Nanobody design against an Exiguobacterium cyclase/dehydrase

The target is a cyclase/dehydrase from Exiguobacterium.

Target sequence: MRRFDVESTYDTTVDSLWDLLQDASLLTKLTKFPKVRLVGDGASVEGNEVKLFVGVGPVELPWNSAITVVGNQAFCDQGKRLPFPFKRFTHVHRVESRDGKAVMIDEVTFDSYVPNILVEYFVLRPMFQERTRAFQKTLNS

Starting nanobody, numbered sequentially along the chain: QVQLQESGGGLVQAGGSLRLSCAASGSIDDFDIMTWYRQAPGKQREWVATMFVAISTYYASSVEGRFTLSRDNAKNTVYLQMNSLKPEDTAVYYCNLADVDGRYWGQGTQVTVSS

Modelled complex:
Amino acid sequence: MRRFDVESTYDTTVDSLWDLLQDASLLTKLTKFPKVRLVGDGASVEGNEVKLFVGVGPVELPWNSAITVVGNQAFCDQGKRLPFPFKRFTHVHRVESRDGKAVMIDEVTFDSYVPNILVEYFVLRPMFQERTRAFQKTLNS
Amino acid sequence: QVQLQESGGGLVQAGGSLRLSCAASGSIDDFDIMTWYRQAPGKQREWVATMFVAISTYYASSVEGRFTLSRDNAKNTVYLQMNSLKPEDTAVYYCNLADVDGRYWGQGTQVTVSS
């Protein structure tokens, strides 16, 4: 089991960042990597299952997440069906205001069939960096 | 199916402490999310604290610094330690445990804080 955090800052309001986060269809449209196809309802609301297919070379693999909402400014996705190499994936999305800007804190715990440190640094951190780029492009005025 | 039972509620004077327990009928090892809610009469249910196991524990701003969520897997029990209680903490407190497949609720325990 491996834990890590990613923090990112946006020149916008907490409410604007929160609204973007809660819609997986917007996330999948804004990022270039990885390729993601949403099936059905992409809202990150209490009790929803967000169903994605993630492109891996010539194939798509399922990534289904159960959503738990915590207060008004955090939600958790728990991997219910995960693509190789993941065994477990739990991700809390938390937002807060800091110095007049919106801050997103991604808190991740996962386990994989391959060395976790390789998955963190070659897969997950690049995905979060791409999301940060895309969200900053969308939200920073 | 896991059944949950809260206990430890009661009447306490402002400034006092209570420890709530949420006892499960089976193992809690597979639950990744452990939450306390509360509901005062005539109000909507309010989030109090959540533990995301192996990640972190979060508290509502109204209770942060006063309440502590913990667990004991050997006893299949989740706890809410409540210190420096205020009259506005008066409510029925509910335990919720969740895994990827479902959510399980207790029936609640009454906490009353007198001024």
């Amino acid at each position: 089991m491996r834990r890590f955090d990613v923090e990112s800052t946006y020149d916008t309001t907490v409410d604007s960042l929160w609204d973007l986060l809660q819609d997986a269809s917007l996330l999948t449209k804004l990022t270039k990597f990885p390729k993601v196809r949403l099936v059905g309802d992409g809202a990150s609301v209490e009790g929803n299952e967000v169903k994605l297919f993630v492109g891996v070379g010539p194939v798509e693999l399922p990534w289904n997440s159960a959503i738990t909402v915590v207060g008004n400014q955090a939600f958790c996705d728990q991997g219910k069906r995960l693509p190789f190499p993941f065994k477990r994936f739990t991700h809390v999305h938390r937002v807060e205001s800091r110095d007049g800007k919106a801050v997103m804190i991604d808190e991740v715990t996962f386990d994989s069939y391959v060395p976790n440190i390789l998955v963190e640094y070659f897969v997950l951190r690049p995905m979060f960096q791409e999301r940060t780029r895309a969200f900053q492009k969308t939200l920073n005025s | 199916q896991v059944q949950l039972q809260e206990s430890g509620g009661g009447l306490v004077q402002a400034g006092g402490s209570l420890r709530l327990s949420c006892a499960a009928s089976g193992s809690i090892d597979d639950f990744d999310i452990m939450t306390w809610y509360r509901q005062a009469p005539g109000k909507q249910r309010e989030w109090v604290a959540t533990m995301f196991v192996a990640i972190s524990t979060y508290y509502a701003s109204s209770v942060e610094g006063r309440f502590t969520l913990s667990r004991d897997n050997a006893k299949n029990t989740v706890y809410l330690q409540m210190n420096s209680l205020k009259p506005e903490d008066t409510a029925v407190y509910y335990c919720n445990l969740a895994d990827v497949d479902g959510r399980y609720w207790g029936q609640g325990t009454q906490v009353t804080v007198s001024s």

All structures and binding outcomes here are computed predictions, not measurements.

Step 1. The predicted verdict on D101N is reduced binding. The binder's Asp101, in CDR3, only grazes target Lys80, and with Asn the model finds no reliable pose. A negative charge near that lysine may help, though so faint a contact explains little. The starting sequence remains the working design.

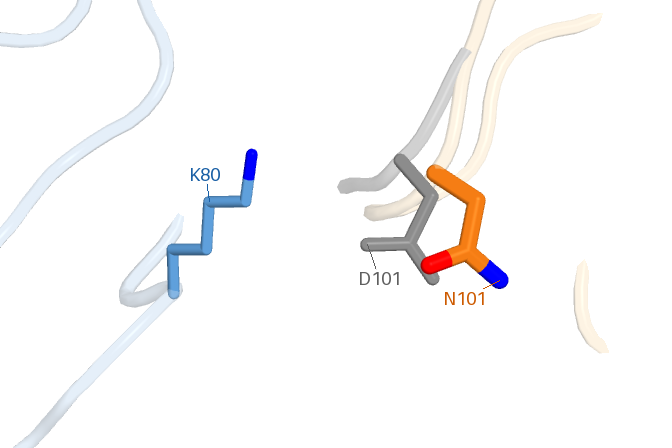
D101N laid onto the earlier pose near Lys80, with the old side chain gray, the new one orange and target residues blue. Only one of the repeated predictions is pictured each time, with dashes for its possible hydrogen bonds; the text follows the consensus of the predictions, so the two can differ.

Step 2. Modeled next is F52V+S56G+R103K, which appears to enhance binding greatly. In CDR2, Phe52 lies against target Val70, Cys76 and Val92, while Val keeps only Val92, and Gly56 gives up faint contacts. Lys103 retains the salt bridge to target Glu46 and the hydrogen bond to Thr68, but loses the bond to Ile67's backbone. These losses don't explain the gain, and no change can be credited alone. All three carry forward.

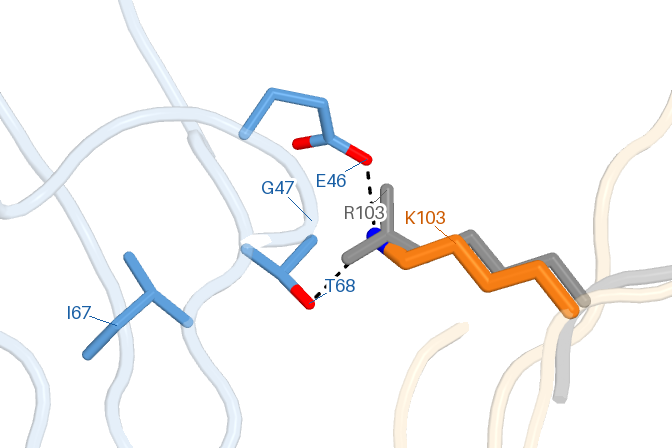
R103K beside target Glu46, Ile67 and Thr68.

Step 3. Introducing V53I+D101E+K103R is predicted to raise binding. Glu101 forms a salt bridge with target Lys80, which the shorter Asp scarcely reached. Arg103 recovers the hydrogen bond to target Ile67's backbone, and Ile53 just brushes Thr109. The added polar contacts plausibly help, and this becomes the working design.

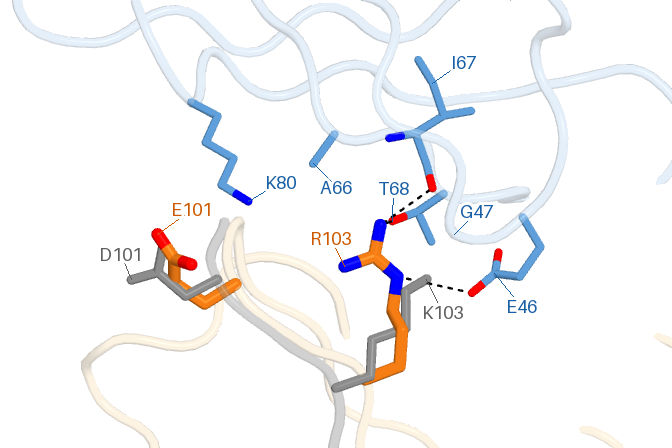
K103R and D101E with target Glu46, Ile67, Thr68 and Lys80.

Step 4. The A54T variant comes out as a better binder in the prediction. Ala54 already rests on target Thr109; Thr keeps that contact and adds a backbone hydrogen bond to it. A small, branched side chain seems to seat CDR2 well against this strand. Thr54 stays.

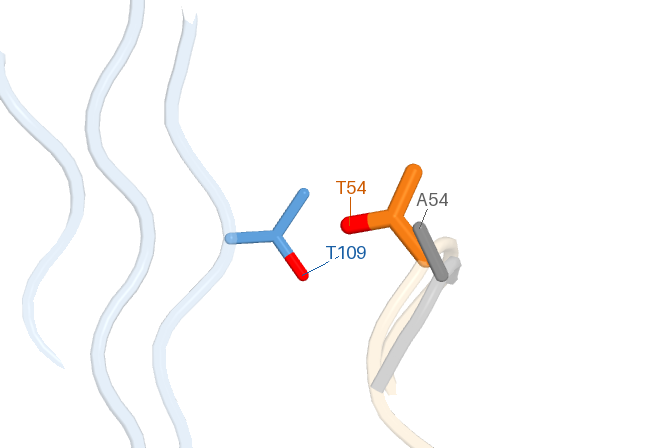
A54T next to target Thr109.

Step 5. For T50V+T54Q+Y58M, the computed verdict is sharply reduced binding. Val50 meets target Val70 just as Thr did, while Gln54 trades the backbone bond to Thr109 for one to Arg3. Tyr58 had contacted target Val92, Arg94 and Glu107, hydrogen bonding to the last, whereas Met only skims Val70 and Arg94. Losing the ring and its hydroxyl is a likely cost. The step 4 design stands.

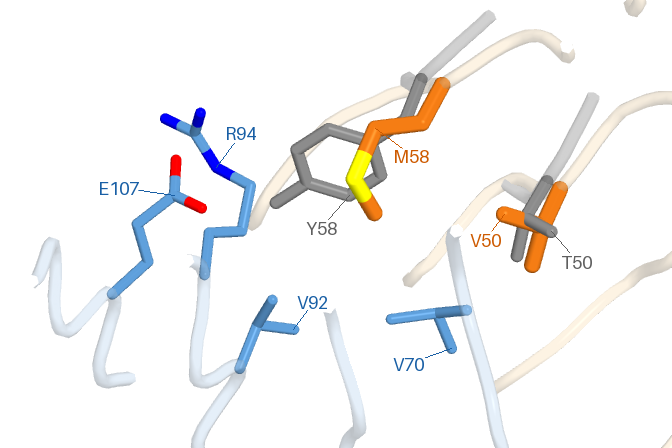
Y58M and T50V with target Val70, Val92, Arg94 and Glu107.

Step 6. With T54Y+V100S+E101D modeled, binding appears badly impaired. Tyr54 touches target Met1 and Thr109, but its backbone bond also moves from Thr109 to Arg3. Ser100 exchanges packing against target Gln78 for a backbone bond to Lys80, and Asp101 loses the salt bridge. New polar contacts elsewhere evidently don't compensate, and nothing is kept.

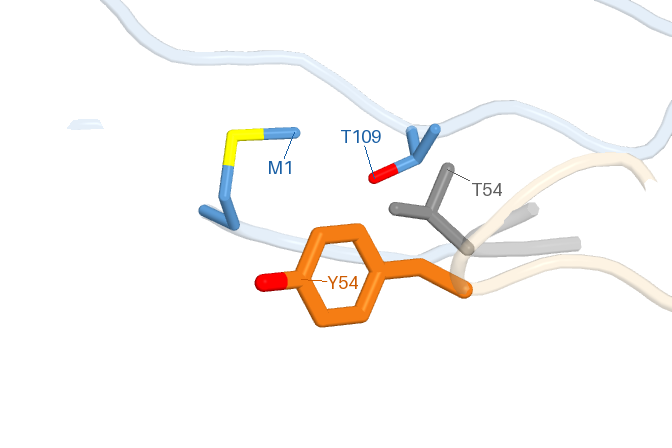
T54Y beside target Met1 and Thr109.

Step 7. Introducing D99E+V100P should raise binding, according to the model. Residue 99 hardly touches target Gln78 either way. Val100 contacted only Gln78, but Pro lies along Gln78, Gly79 and Lys80, and its ring may steady CDR3. CDR1 contacts shift too: binder Asp29 pairs with target Arg88, Asp30 and Phe31 reach Met1, and Asp32 lets go of Gln78. Both changes join the working design.

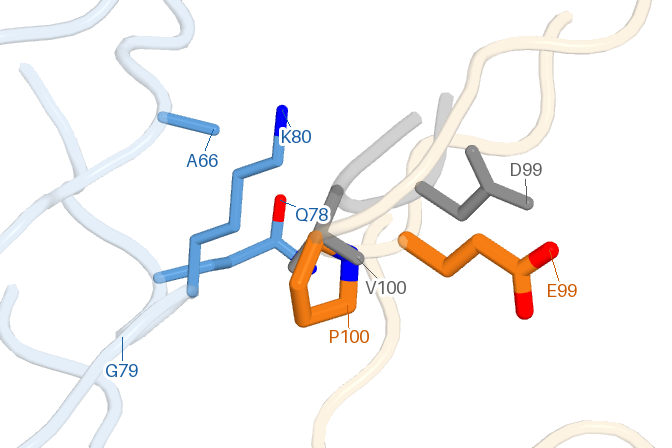
V100P and D99E near target Gln78, Gly79 and Lys80.

Step 8. T54N+I55F gives a much poorer predicted binder. In the working design, Thr54 hydrogen bonds to target Thr109 and Arg3, and Asn retains only the backbone bond to Arg3. Ile55 nestles among target Arg3, Thr90, Val92, Glu107, Val108 and Thr109. Phe loses Thr90, Val92, Thr109 and the backbone bond to Arg3, suggesting that a flat ring fits poorly. Both changes are dropped.

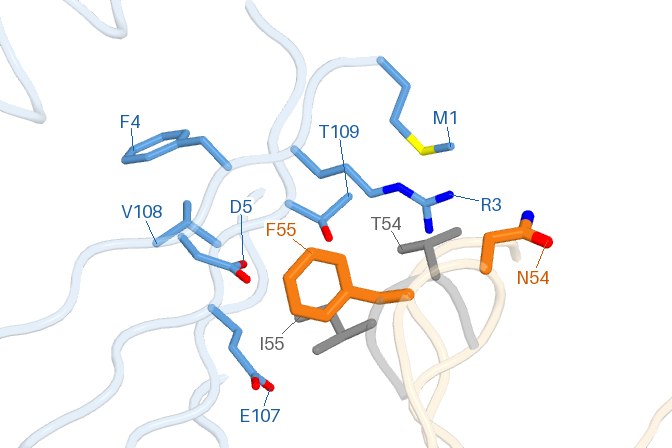
I55F and T54N with target Arg3, Glu107, Val108 and Thr109.

Step 9. The verdict on D30T+P100G+E101N is weaker predicted binding. Thr30 loses Asp's contact with target Met1. Gly100 has no side chain to lay along target Gln78 to Lys80, and probably loosens the loop. Neutral Asn101 touches Lys80 without a salt bridge. Any of these could contribute, and the working design is unchanged.

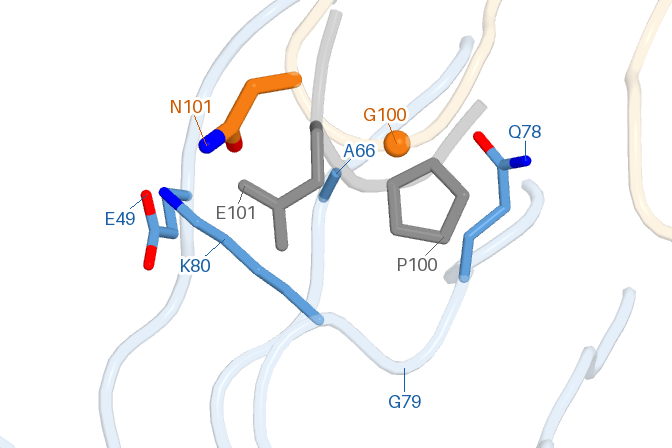
P100G and E101N near target Ala66, Gln78, Gly79 and Lys80.

Step 10. Here the model takes I55P+Y58D, which appears to impair binding severely. Pro55 abandons nearly all of Ile's contacts and has no backbone NH to donate, and neighboring Thr54 loses its backbone bonds to the target. Asp58 gains a salt bridge with target Arg94 but gives up Tyr's contacts with Val70, Val92 and Glu107. The charge pair seems a poor return for that much packing, so neither is kept.

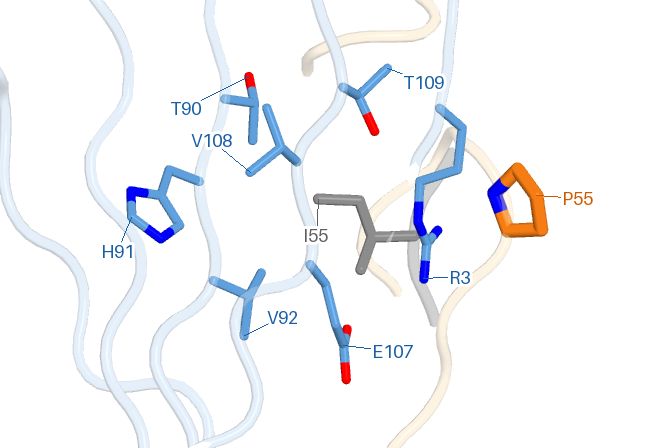
I55P with target Arg3, Thr90, Val92 and Glu107 to Thr109.

Step 11. Introducing E101D is expected to leave binding about the same. Asp still rests against target Lys80, though the salt bridge goes. That bridge therefore looks dispensable here, and this change is unlikely to explain step 6 by itself. Glu101 stays.

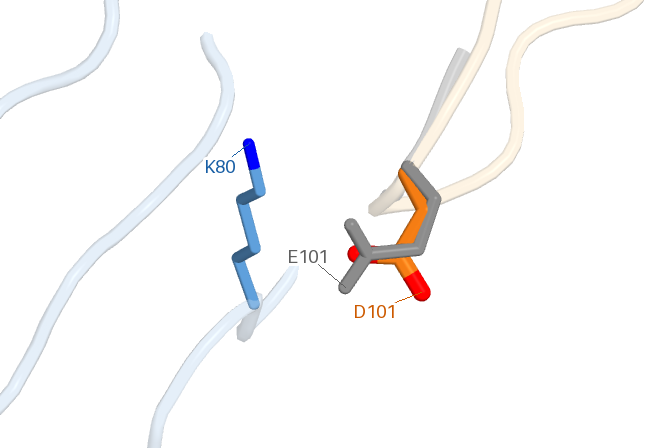
E101D beside target Lys80.

Step 12. The T54L+A98N variant is modeled as a weaker binder. Leu54 keeps the contacts with target Met1 and Thr109 but loses Thr's hydrogen bonds to Thr109. Asn98 preserves Ala's backbone bond to target Gln78 and adds a bond to Thr68, while binder Phe31 loses touch with target Phe89. The missing bonds at 54 are a plausible cause, and the variant is set aside.

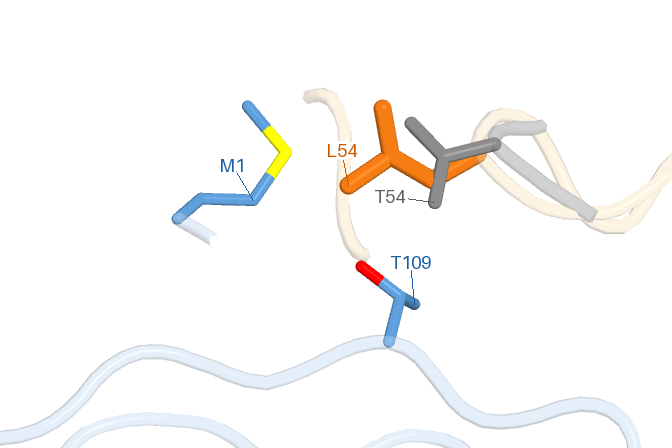
T54L next to target Met1 and Thr109.

Step 13. On E99Q, the computed verdict is essentially unchanged binding. Glu and Gln both merely brush target Gln78, so charge here seems unimportant. Binder Glu101 loses its salt bridge to target Lys80, again with no clear penalty. The working design keeps Glu99.

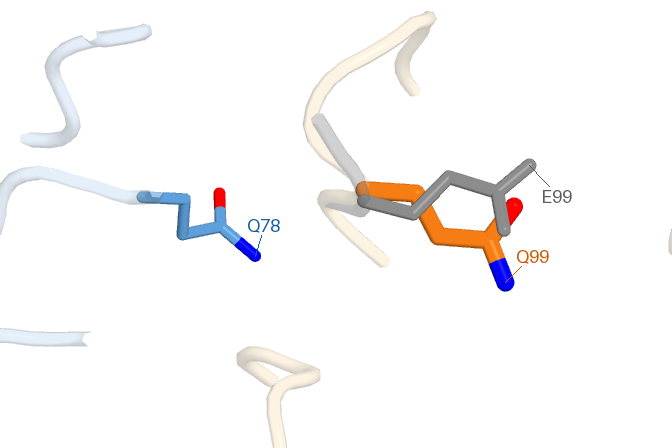
E99Q near target Gln78.

Step 14. Modeling T50Y+T54A+Y58A suggests heavily impaired binding. Ala58 has no lasting target contact, although Tyr50 picks up its former partners, Val92 and Glu107, alongside Val70. Ala54 loses Thr's hydrogen bonds, and binder Val52 comes away from target Cys76 and Val92. Relocating the tyrosine apparently cannot make up for these combined losses, and none of the changes is adopted.

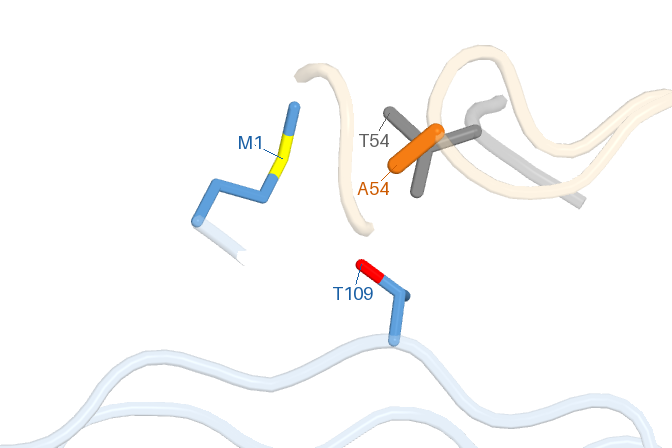
T54A with target Met1 and Thr109.

Step 15. Introducing D29Q+F31Y+V52W is predicted to lower binding drastically. Before the changes, Asp29 pairs with target Arg88, Phe31 sits among Met1, Arg88, Phe89, Thr109 and Phe110, and Val52 meets Cys76 and Val92. The variant has no trustworthy pose, so crowding by Tyr or Trp and the lost charge are only possible explanations. It is discarded.

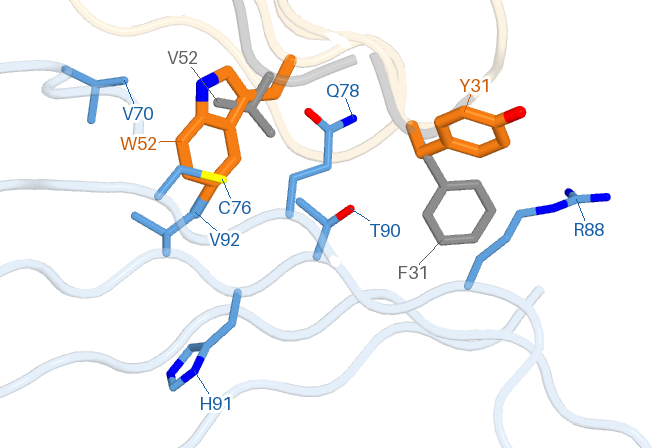
F31Y and V52W near target Cys76, Gln78, Arg88 and Val92.

Step 16. F31L+I33F+A98S yields a far weaker binder in the calculation. Leu removes the aromatic ring at 31, Phe enlarges a side chain that sat against target Thr68, Cys76 and Gln78, and Ser alters a residue whose backbone bond goes to Gln78. The model cannot place this variant with confidence, so the cause is unresolved. The working design holds.

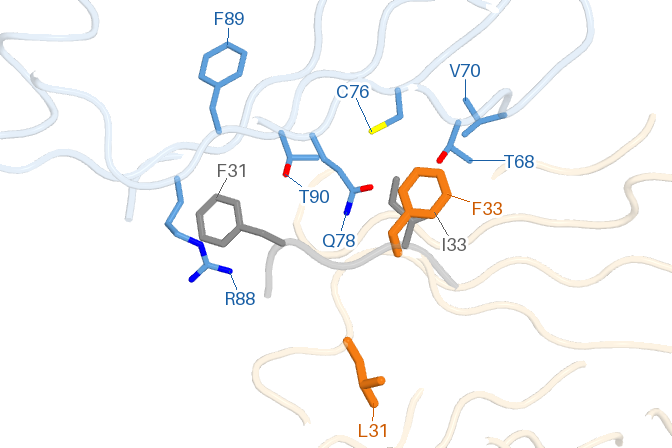
F31L and I33F laid onto the earlier pose, near target Thr68, Cys76, Gln78 and Phe89.

Step 17. The predicted verdict on I55G+A98T is greatly reduced binding. Thr98 keeps the backbone bond to target Gln78. Gly55, however, empties the space Ile filled and only grazes target Arg3, while binder Thr54 loses its backbone bond to Thr109. Position 55 is the likelier source of the loss, and neither change is kept.

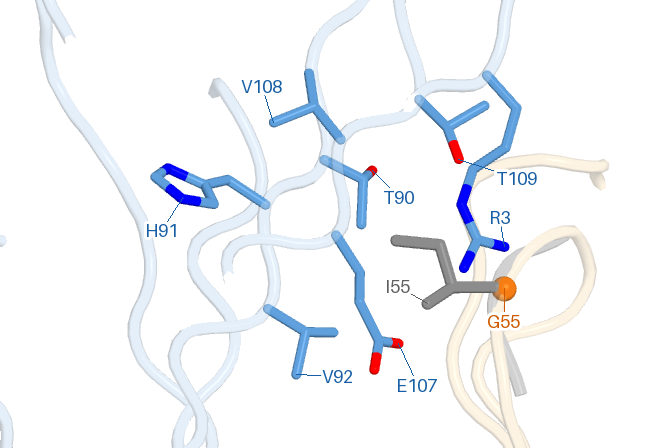
I55G with target Arg3, Thr90, Val92 and Glu107 to Thr109.

The best design overall is the one from step 7, F52V+V53I+A54T+S56G+D99E+V100P+D101E, which is predicted to bind far better than the start, in a confidently modeled pose.

Final sequence: QVQLQESGGGLVQAGGSLRLSCAASGSIDDFDIMTWYRQAPGKQREWVATMVITIGTYYASSVEGRFTLSRDNAKNTVYLQMNSLKPEDTAVYYCNLAEPEGRYWGQGTQVTVSS

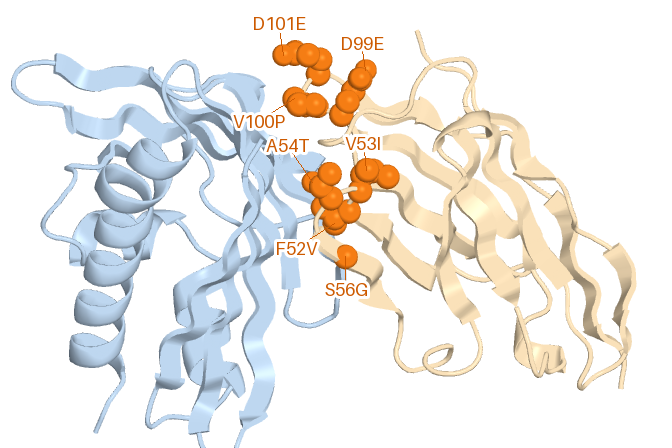
The final complex, with the target pale blue, the binder pale orange and the changed side chains as orange spheres.

The predictions favor a binder that fits closely against this target's strands. In CDR2, that means a small, hydrogen-bonding Thr54 at target Thr109, a branched, hydrophobic Ile55 between Arg3, Val92 and their neighbors, and an aromatic Tyr58 that covers Val70 and Val92 and bonds to Glu107. A compact Val52 sits against target Cys76 and Val92, with binder Trp47 and Thr50 on Val70. Every variant that replaces Thr54, Ile55 or Tyr58 fares worse, although each carries other changes too.

In CDR1, the favored design has Phe31 against target Phe89 and Phe110, Ile33 against Cys76 and Gln78, and Asp29 paired with Arg88. In CDR3, it has Pro100 along target Gln78 to Lys80, and Arg103 bonded to Glu46, Ile67 and Thr68. Either acid serves at binder position 101, and position 99 accepts Glu or Gln.

The models argue against Gly, Pro or Phe at binder position 55, removing the ring at 58, and giving up Thr54's bonds to target Thr109. More tentatively, they disfavor larger aromatics at 31, 33 or 52, and neutral Asn at 101.